# Side-chain replacements in a minibinder against glxC

The target is protein glxC from Gammaproteobacteria: MTEINLEKSTIRELNEALQAGSSGDKFSVNNTVGKHALSVGLTTMVDVEINGHVGYYCAGMNQQANIIINGNAGPGLAENMMSGQVRVTGNASQYAAATAHGGLLVIEGDSSSRCGISMKGVNIVVGGNIGHMSAFMAQSGCLVVCGDAGDALGDSIYEAKIYVRGKVKSLGTDCIEKEMRDEHKAELKELLMQSKMSYGVEEFRRYGSARKLYNFDIDQVDDY

The starting design is a 63-residue minibinder: PPLPGFILDEELENKEVTVTAINDPDGDPDGDPDEDFDEEEARKELEEIFDEAGLKLKSATFI

The predicted pose of the binder on its target:
């Protein structure tokens, strides 16, 4: 375990040390005090424990690291993640996991507006609420919300799947409530288990694109 | 300083970052281009963020 104290090291020195890590290396980062751009551009499977609040862009462009933030995170958390995992024990802010291609982001608290915008395959699980315009232009992946969702959820959504346990204030353009089929229940159950969320799949509703090609839920057209 | 709004995609290779972003200072990815958008200032902000991360902005395309 390598310990890095941001009272003694710069943000640049931290990121260079993490970027130079070998897969399996473990780091503990202390005295963060809301500093920005922590743990950005990590390319190997390092384990990073961040102890404190972080500013914007924490864990940006994560290729395969496992990052836990024991605090709150500012805007742009886990932006453009390719693989790996990011977990925040507190709240996140705007643009969490924006453009992310894969991996898992878990936010134990609330997120804010535009959670998962333009997501391209990431799985996002939020223990609390999300703000307006979340999953805007989401192409693929899953957004799981254990609390409430704000206005315009899923505006311009494509093949991404949204699971919400709480209330949805309004749906965006092209986003509709959809049937929770067995494959969706299995997917949601796995995500809730991976994120350590203690909810049953039956508490959630599914939302997604109104487009027919991948939204055709009717197996038995003779039920007319 | 906050993230410069809506980065649509990023590519990291050899500690160099290529960015595709919208030219809307309000950060609305479905908005029309803002005629007051300053690409040079936005690029400088991206350079500062990546420099602090120990990375180099290779190029940024604003659409």

The site on glxC consists mostly of loops, with a helical edge that includes I11, R12 and Q19. The loops present aromatic and nonpolar residues such as Y56, Y57, M61 and Y95 among charged ones such as E79, R114 and K120. The binder lays its first strand across these loops, while its helix reaches the helical edge.

All structures and effects described here are model predictions, and none has been checked by experiment. Each mutant is made from the best design so far, called the parent, and compared with it.

## E10->M/A53->S

It would seem that E10->M/A53->S leaves predicted affinity for glxC higher. In the binder's first strand, E10 hydrogen-bonds to the target's Y57 but sits near the like-charged E79. Methionine gives up that bond and packs against the target's Y57, M61, E79 and N80, keeping a backbone hydrogen bond to N80. In the helix, S53 repeats alanine's contacts with the target's Q19 and V40.

Binder I7 also settles against the target's Y95, A98 and T99, a patch worth following, although L3, F6 and L8 lose contacts. Relief of charge repulsion is a plausible explanation, but neither replacement is tested alone. This mutant becomes the parent.

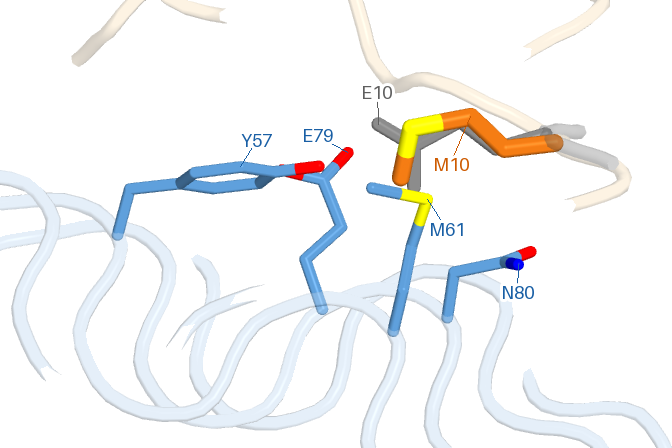
E10->M among the target's Y57, M61, E79 and N80, with the old side chain gray, the new one orange and target residues blue. Only one of the repeated predictions is pictured each time, with dashes for its possible hydrogen bonds; the discussion ignores those that don't recur across predictions.

## D9->R/L12->E

Assuming the binder acquires D9->R/L12->E, the modelled complex will be far less stable. In the parent's first strand, D9 hydrogen-bonds to the target's H101 and forms a salt bridge with K120, while L12 rests on the target's G41. The mutant yields no reliable binding arrangement, so its contacts cannot be read. Arginine could repel K120, and glutamate could be a poor substitute for nonpolar packing. Both are discarded.

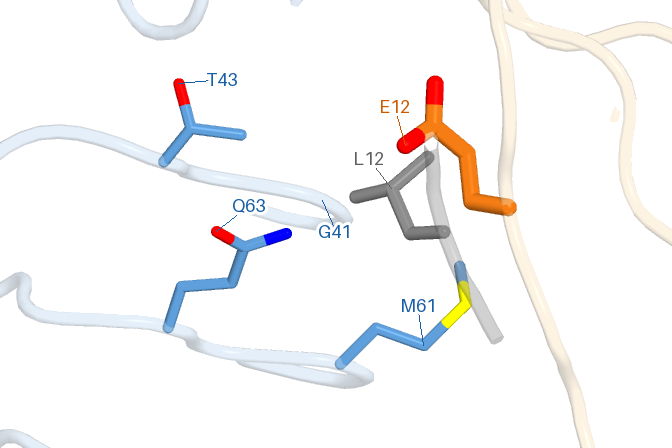
L12->E beside the target's G41, T43, M61 and Q63.

## D9->Y

Benchmarked against the parent, D9->Y ranks lower for predicted binding. Tyrosine packs against the target's T99 and S118 and hydrogen-bonds to S118, but it abandons aspartate's links to H101 and K120. Binder I7 also leaves the Y95 patch. The new contacts apparently cannot make up for these losses, which suggests that position 9 benefits from a negative charge.

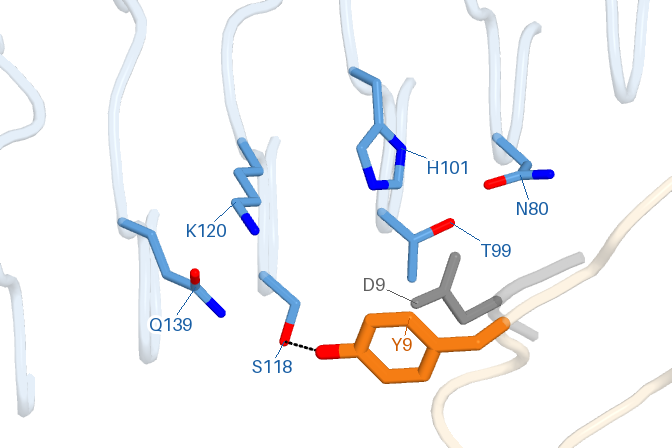
D9->Y near the target's T99, H101, S118 and K120.

## L8->F/L12->E

For binding to glxC, L8->F/L12->E is predicted to be harmful. Binder L8, in the first strand, packs against the target's E79 and makes backbone hydrogen bonds to E79 and T99. Phenylalanine preserves these and adds contact with Y57. E12, however, loses leucine's packing on the target's G41 and its backbone bond to Q63, and only grazes the surface. The contacts point toward position 12 as the cause, without proving it.

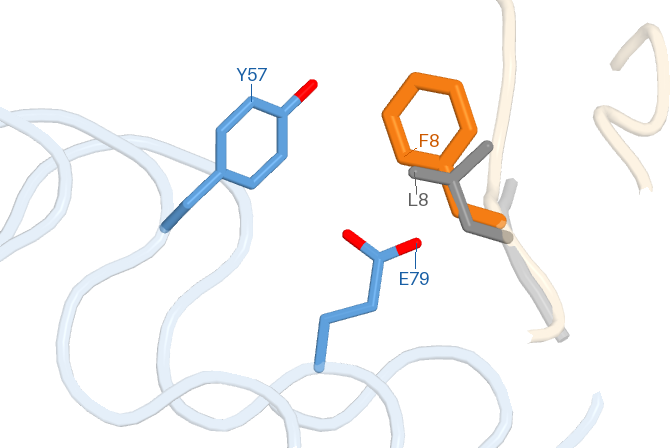
L8->F beside the target's Y57 and E79.

## M10->Q

The binder bearing M10->Q is expected to engage glxC less tightly than the parent does. Glutamine hydrogen-bonds to the target's Y57, as the original glutamate did, and still touches M61 and N80. It loses methionine's packing on E79 and backbone bond to N80, the binder shifts, and its I7 leaves the Y95 patch. Since glutamine is neutral too, methionine seems to offer more than the absence of charge, probably a nonpolar surface.

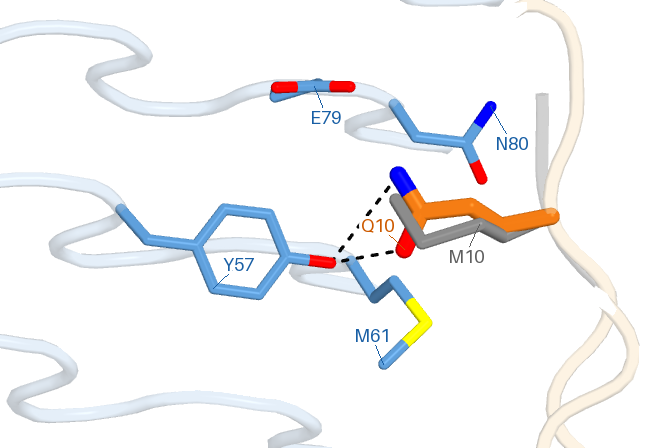
M10->Q among the target's Y57, M61, E79 and N80.

## I7->R/L12->M

Under I7->R/L12->M, computed binding is far worse. Binder I7 nestles against the target's Y95, A98, T99 and I117. Arginine keeps only I117 of these and adds a hydrogen bond to S118. M12 still lies on the target's G41 but lacks the backbone bond to Q63, and binder L8 comes away from E79. A long, charged side chain in a largely nonpolar patch is the likelier problem, though M12 may share the blame.

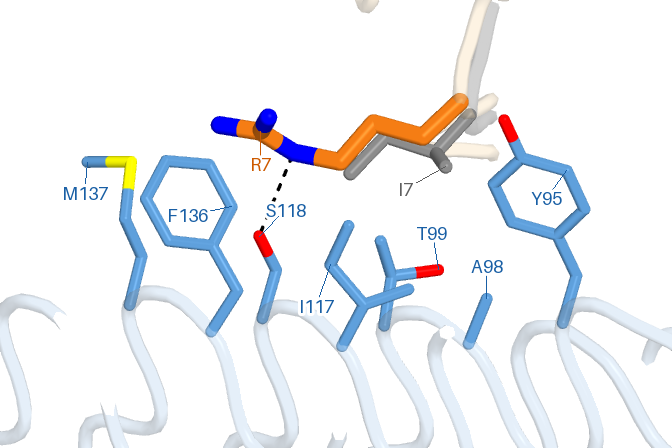
I7->R with the target's Y95, A98, T99, I117 and S118.

## L8->D/D26->G

It would seem that L8->D/D26->G leaves predicted affinity lower. Binder D8 loses leucine's contacts with the target's E79 and T99, making a backbone bond to K120 instead, and I7 leaves the Y95 patch. Loop position 26 only brushes the target's R114 with either side chain. Aspartate may be repelled by E79, while glycine could loosen the loop, and this mutant cannot separate the two effects.

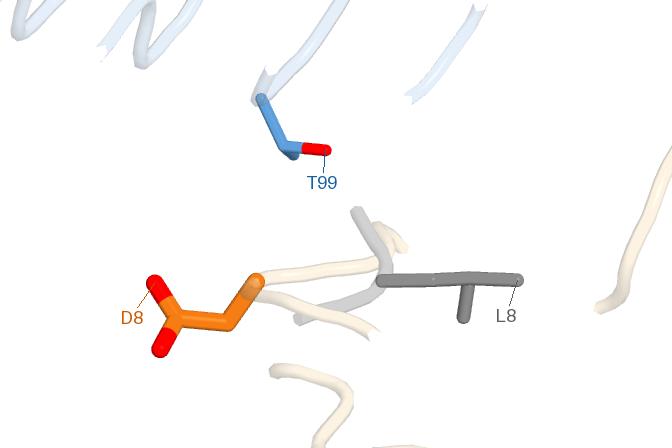
L8->D near the target's T99, with the old binder laid onto the new pose.

## P1->I/V17->L

Assuming the binder acquires P1->I/V17->L, the complex is predicted to be much less stable. The binder's terminal P1 rests on the target's P75, whereas isoleucine finds no lasting partner. In the second strand, L17 touches the target's M61 just as valine does. The binder shifts, moving its I7 from the Y95 patch to the target's Y57. Modest changes in shape can evidently rearrange the modelled interface, but which replacement drives this is unclear.

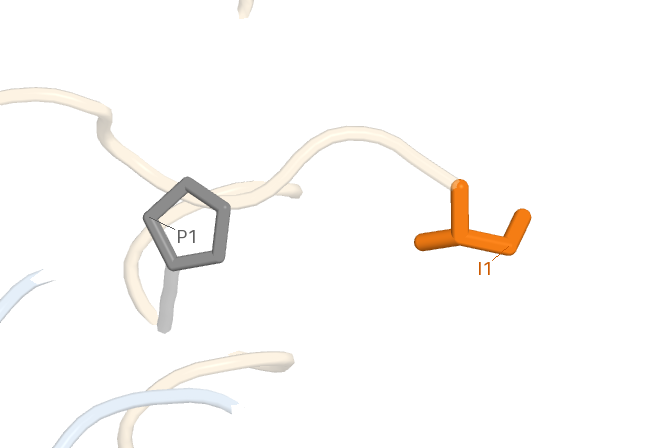
P1->I with the old binder laid onto the new pose and no target residue close enough to be drawn.

## I7->L

Benchmarked against the parent, I7->L ranks lower for computed binding. Leucine keeps contact with the target's T99 and I117 but not with Y95 or A98, and binder L8 stops packing on E79. The two side chains have the same size and similar hydrophobicity, so shape probably matters. Isoleucine branches next to the backbone, which suits a strand and may fit this patch better.

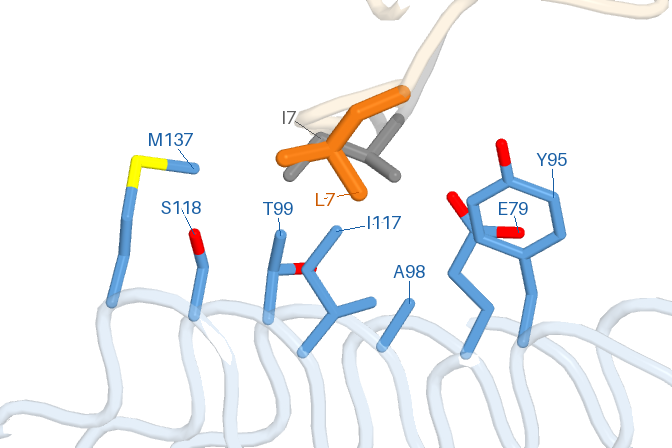
I7->L against the target's Y95, A98, T99 and I117.

## L12->W/D24->Q

For binding to glxC, L12->W/D24->Q is predicted to be very harmful. Binder W12 spreads over the target's G41, T43, M61 and Q63, but loses the backbone bond to Q63. In a binder loop, D24 hydrogen-bonds to the target's Y95 and forms a salt bridge with R114. Neutral glutamine does neither and only skims I117 and F136. Binder I7 and L8 also lose some packing. The missing charge pair may be costly, though tryptophan's bulk could contribute.

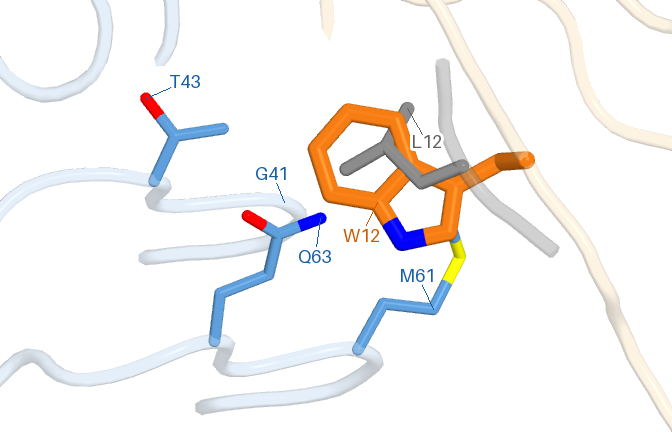
L12->W over the target's G41, T43, M61 and Q63.

## L8->Y

The binder bearing L8->Y is predicted to hold glxC less tightly than the parent does. Tyrosine keeps the backbone bond to the target's T99, but trades the one to E79 for N80 and no longer packs on E79. Binder I7 loses the target's Y95 and A98. This replacement seems to disturb how the strand sits, at its neighbour's expense.

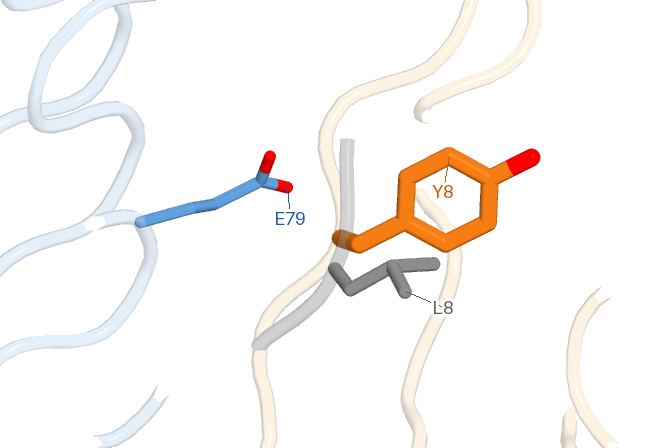
L8->Y beside the target's E79.

## D9->E

Under D9->E, modelled binding is better. Glutamate retains aspartate's hydrogen bond to the target's H101 and salt bridge with K120, and adds packing on T99. In the helix, binder I49 gains contact with the target's Y57. The extra methylene probably supplies reach and contact surface while preserving the charge that tyrosine removed. This mutant becomes the parent, carrying E9, M10 and S53.

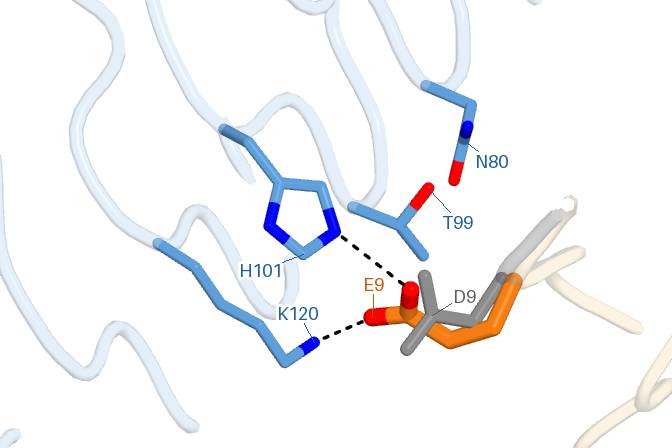
D9->E among the target's N80, T99, H101 and K120.

## P2->K

It would seem that P2->K leaves computed affinity lower. Near the binder's N terminus, P2 packs against the target's Y56 and Y57. Lysine makes no persistent contact, and binder I7 loses the target's A98. Proline's compact, rigid ring often sits well against aromatic rings, and a flexible, charged chain appears to be a poor stand-in.

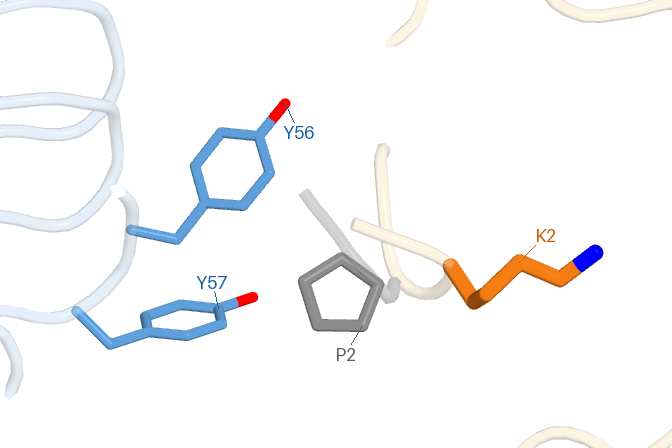
P2->K beside the target's Y56 and Y57.

## K15->Q/L55->P

Assuming the binder acquires K15->Q/L55->P, the modelled complex will be far less stable. Both positions lie in binder loops: K15 is at the fringe of the target's Q19, and L55 lightly touches Q19, V40, G41 and M61. No dependable binding arrangement emerges for the mutant. Such faint contacts do not explain so large an effect. Proline might distort the binder's backbone just after the helix, but this is conjecture.

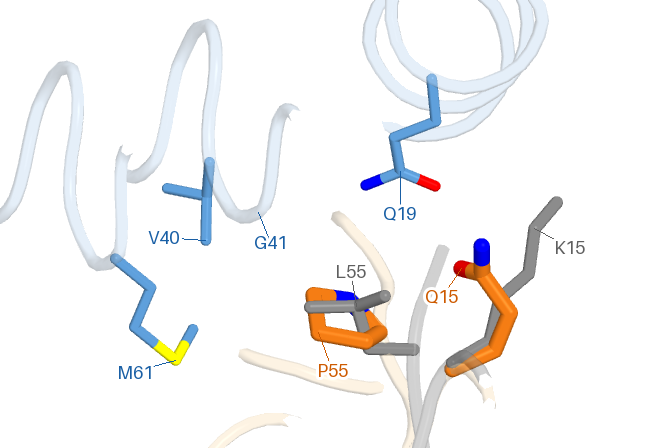
L55->P and K15->Q near the target's Q19, V40, G41 and M61.

## P2->L

Benchmarked against the parent, P2->L ranks lower for predicted binding. Leucine keeps contact with the target's Y57 but loses Y56. Binder P1 now touches the target's Y95, and I7 leaves that patch. Together with the lysine mutant, this suggests that position 2 benefits from proline's shape or rigidity, and that hydrophobicity alone is insufficient.

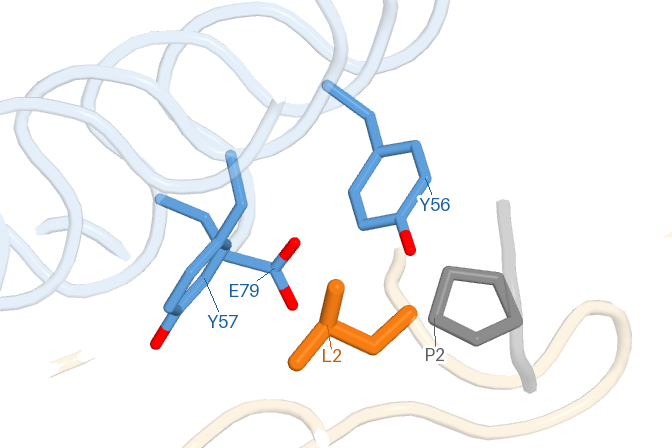
P2->L near the target's Y56, Y57 and E79, with the old binder laid onto the new pose.

## L8->R/D26->W

For binding to glxC, L8->R/D26->W is expected to be harmful. Binder R8 forms a salt bridge with the target's E79, although its backbone bond moves from E79 to N80. W26 keeps a backbone bond to the target's R114 and adds packing on M133 and F136. Meanwhile, binder I7 leaves the Y95 patch for F136. Attractive new contacts may therefore fail to pay for displacing an existing one, whichever replacement is responsible.

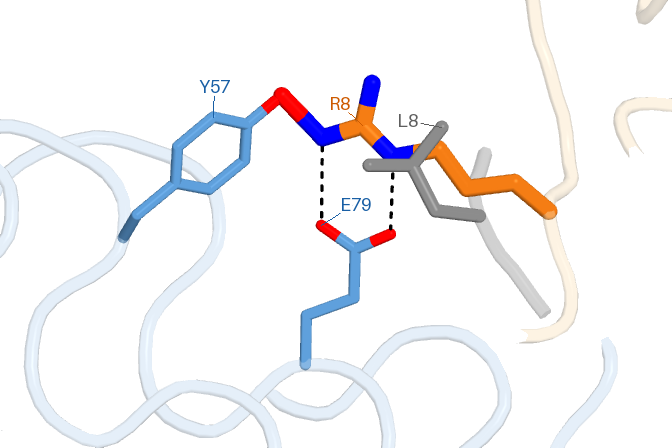
L8->R beside the target's Y57 and E79.

## M10->L

The binder bearing M10->L is predicted to engage glxC less tightly than the parent does. Leucine still packs on the target's M61 and N80, but loses E79 and the backbone bond to N80. Binder I7 again leaves the Y95 patch. Being nonpolar is apparently not enough at position 10, where methionine's longer, unbranched chain may fit with less disturbance to the strand.

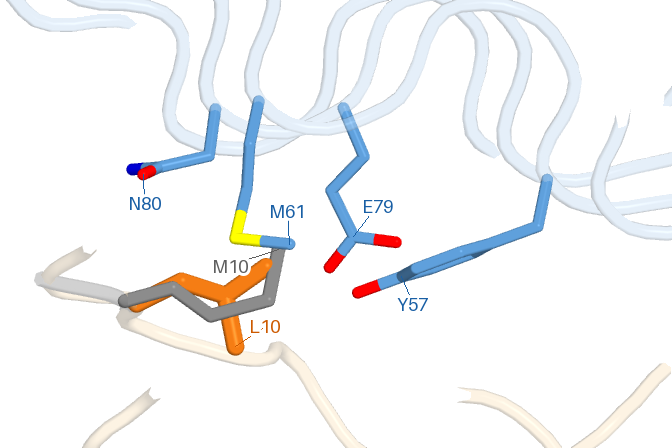
M10->L among the target's Y57, M61, E79 and N80.

## M10->F/D26->P

Under M10->F/D26->P, predicted binding is far worse. Binder F10 reproduces methionine's contacts with the target's M61, E79 and N80, yet I7 leaves the Y95 patch. P26 loses aspartate's backbone bond to the target's R114. A rigid ring at position 10 could nudge the strand, and proline could reshape the loop, but their shares cannot be separated. The parent is retained.

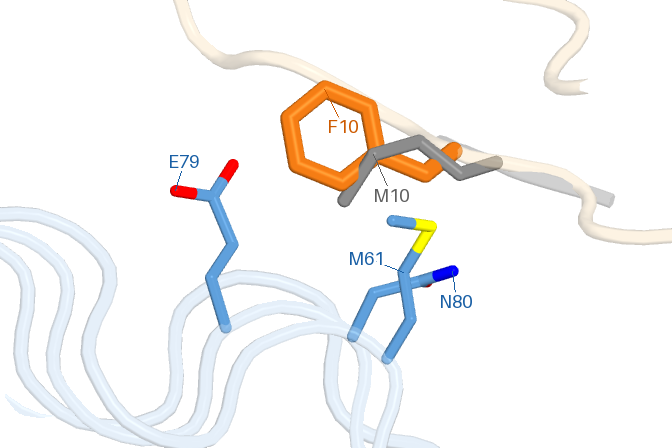
M10->F with the target's M61, E79 and N80.

## What glxC wants from a binder

The best design carries D9->E/E10->M/A53->S and is predicted to bind far better than the starting design: PPLPGFILEMELENKEVTVTAINDPDGDPDGDPDEDFDEEEARKELEEIFDESGLKLKSATFI

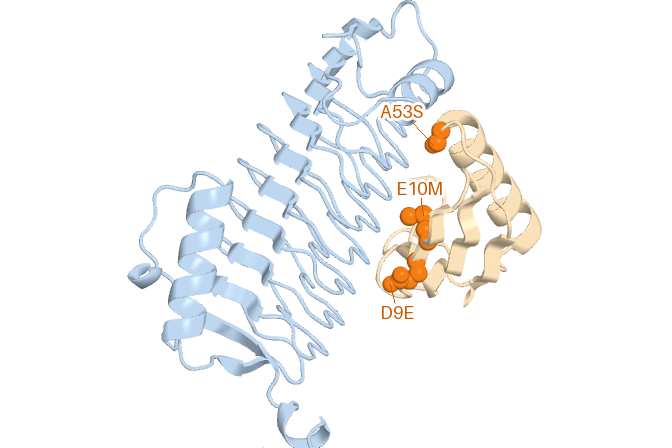
The whole final complex, with the target pale blue, the binder pale orange and side chains that differ from the start as orange spheres.

The predictions favor a closely fitted first strand at binder positions 7 to 10. Isoleucine at 7 suits the target's Y95, A98, T99 and I117, and many mutants with weaker predicted binding lose part of this packing even when the replacement lies elsewhere. Leucine at 8 accompanies backbone bonds to the target's E79 and T99. Position 9 favors an acid facing the target's H101 and K120, with glutamate ahead of aspartate. Position 10 favors flexible, nonpolar methionine against the target's M61, E79 and N80.

Outside this stretch, the predictions favor proline at binder position 2 against the target's Y56 and Y57. Leucine at 12 and aspartate at 24, the partner of the target's R114, also look worth keeping, though they are only changed alongside other positions. The binder's helix contacts the target's I11, R12, Q19 and V40, but the value of S53 itself remains unknown.

The modelled results argue against removing charge pairs, putting polar side chains where nonpolar ones pack, and adding contacts at the cost of the strand's fit. More tentatively, they also discourage new prolines at binder positions 26 and 55.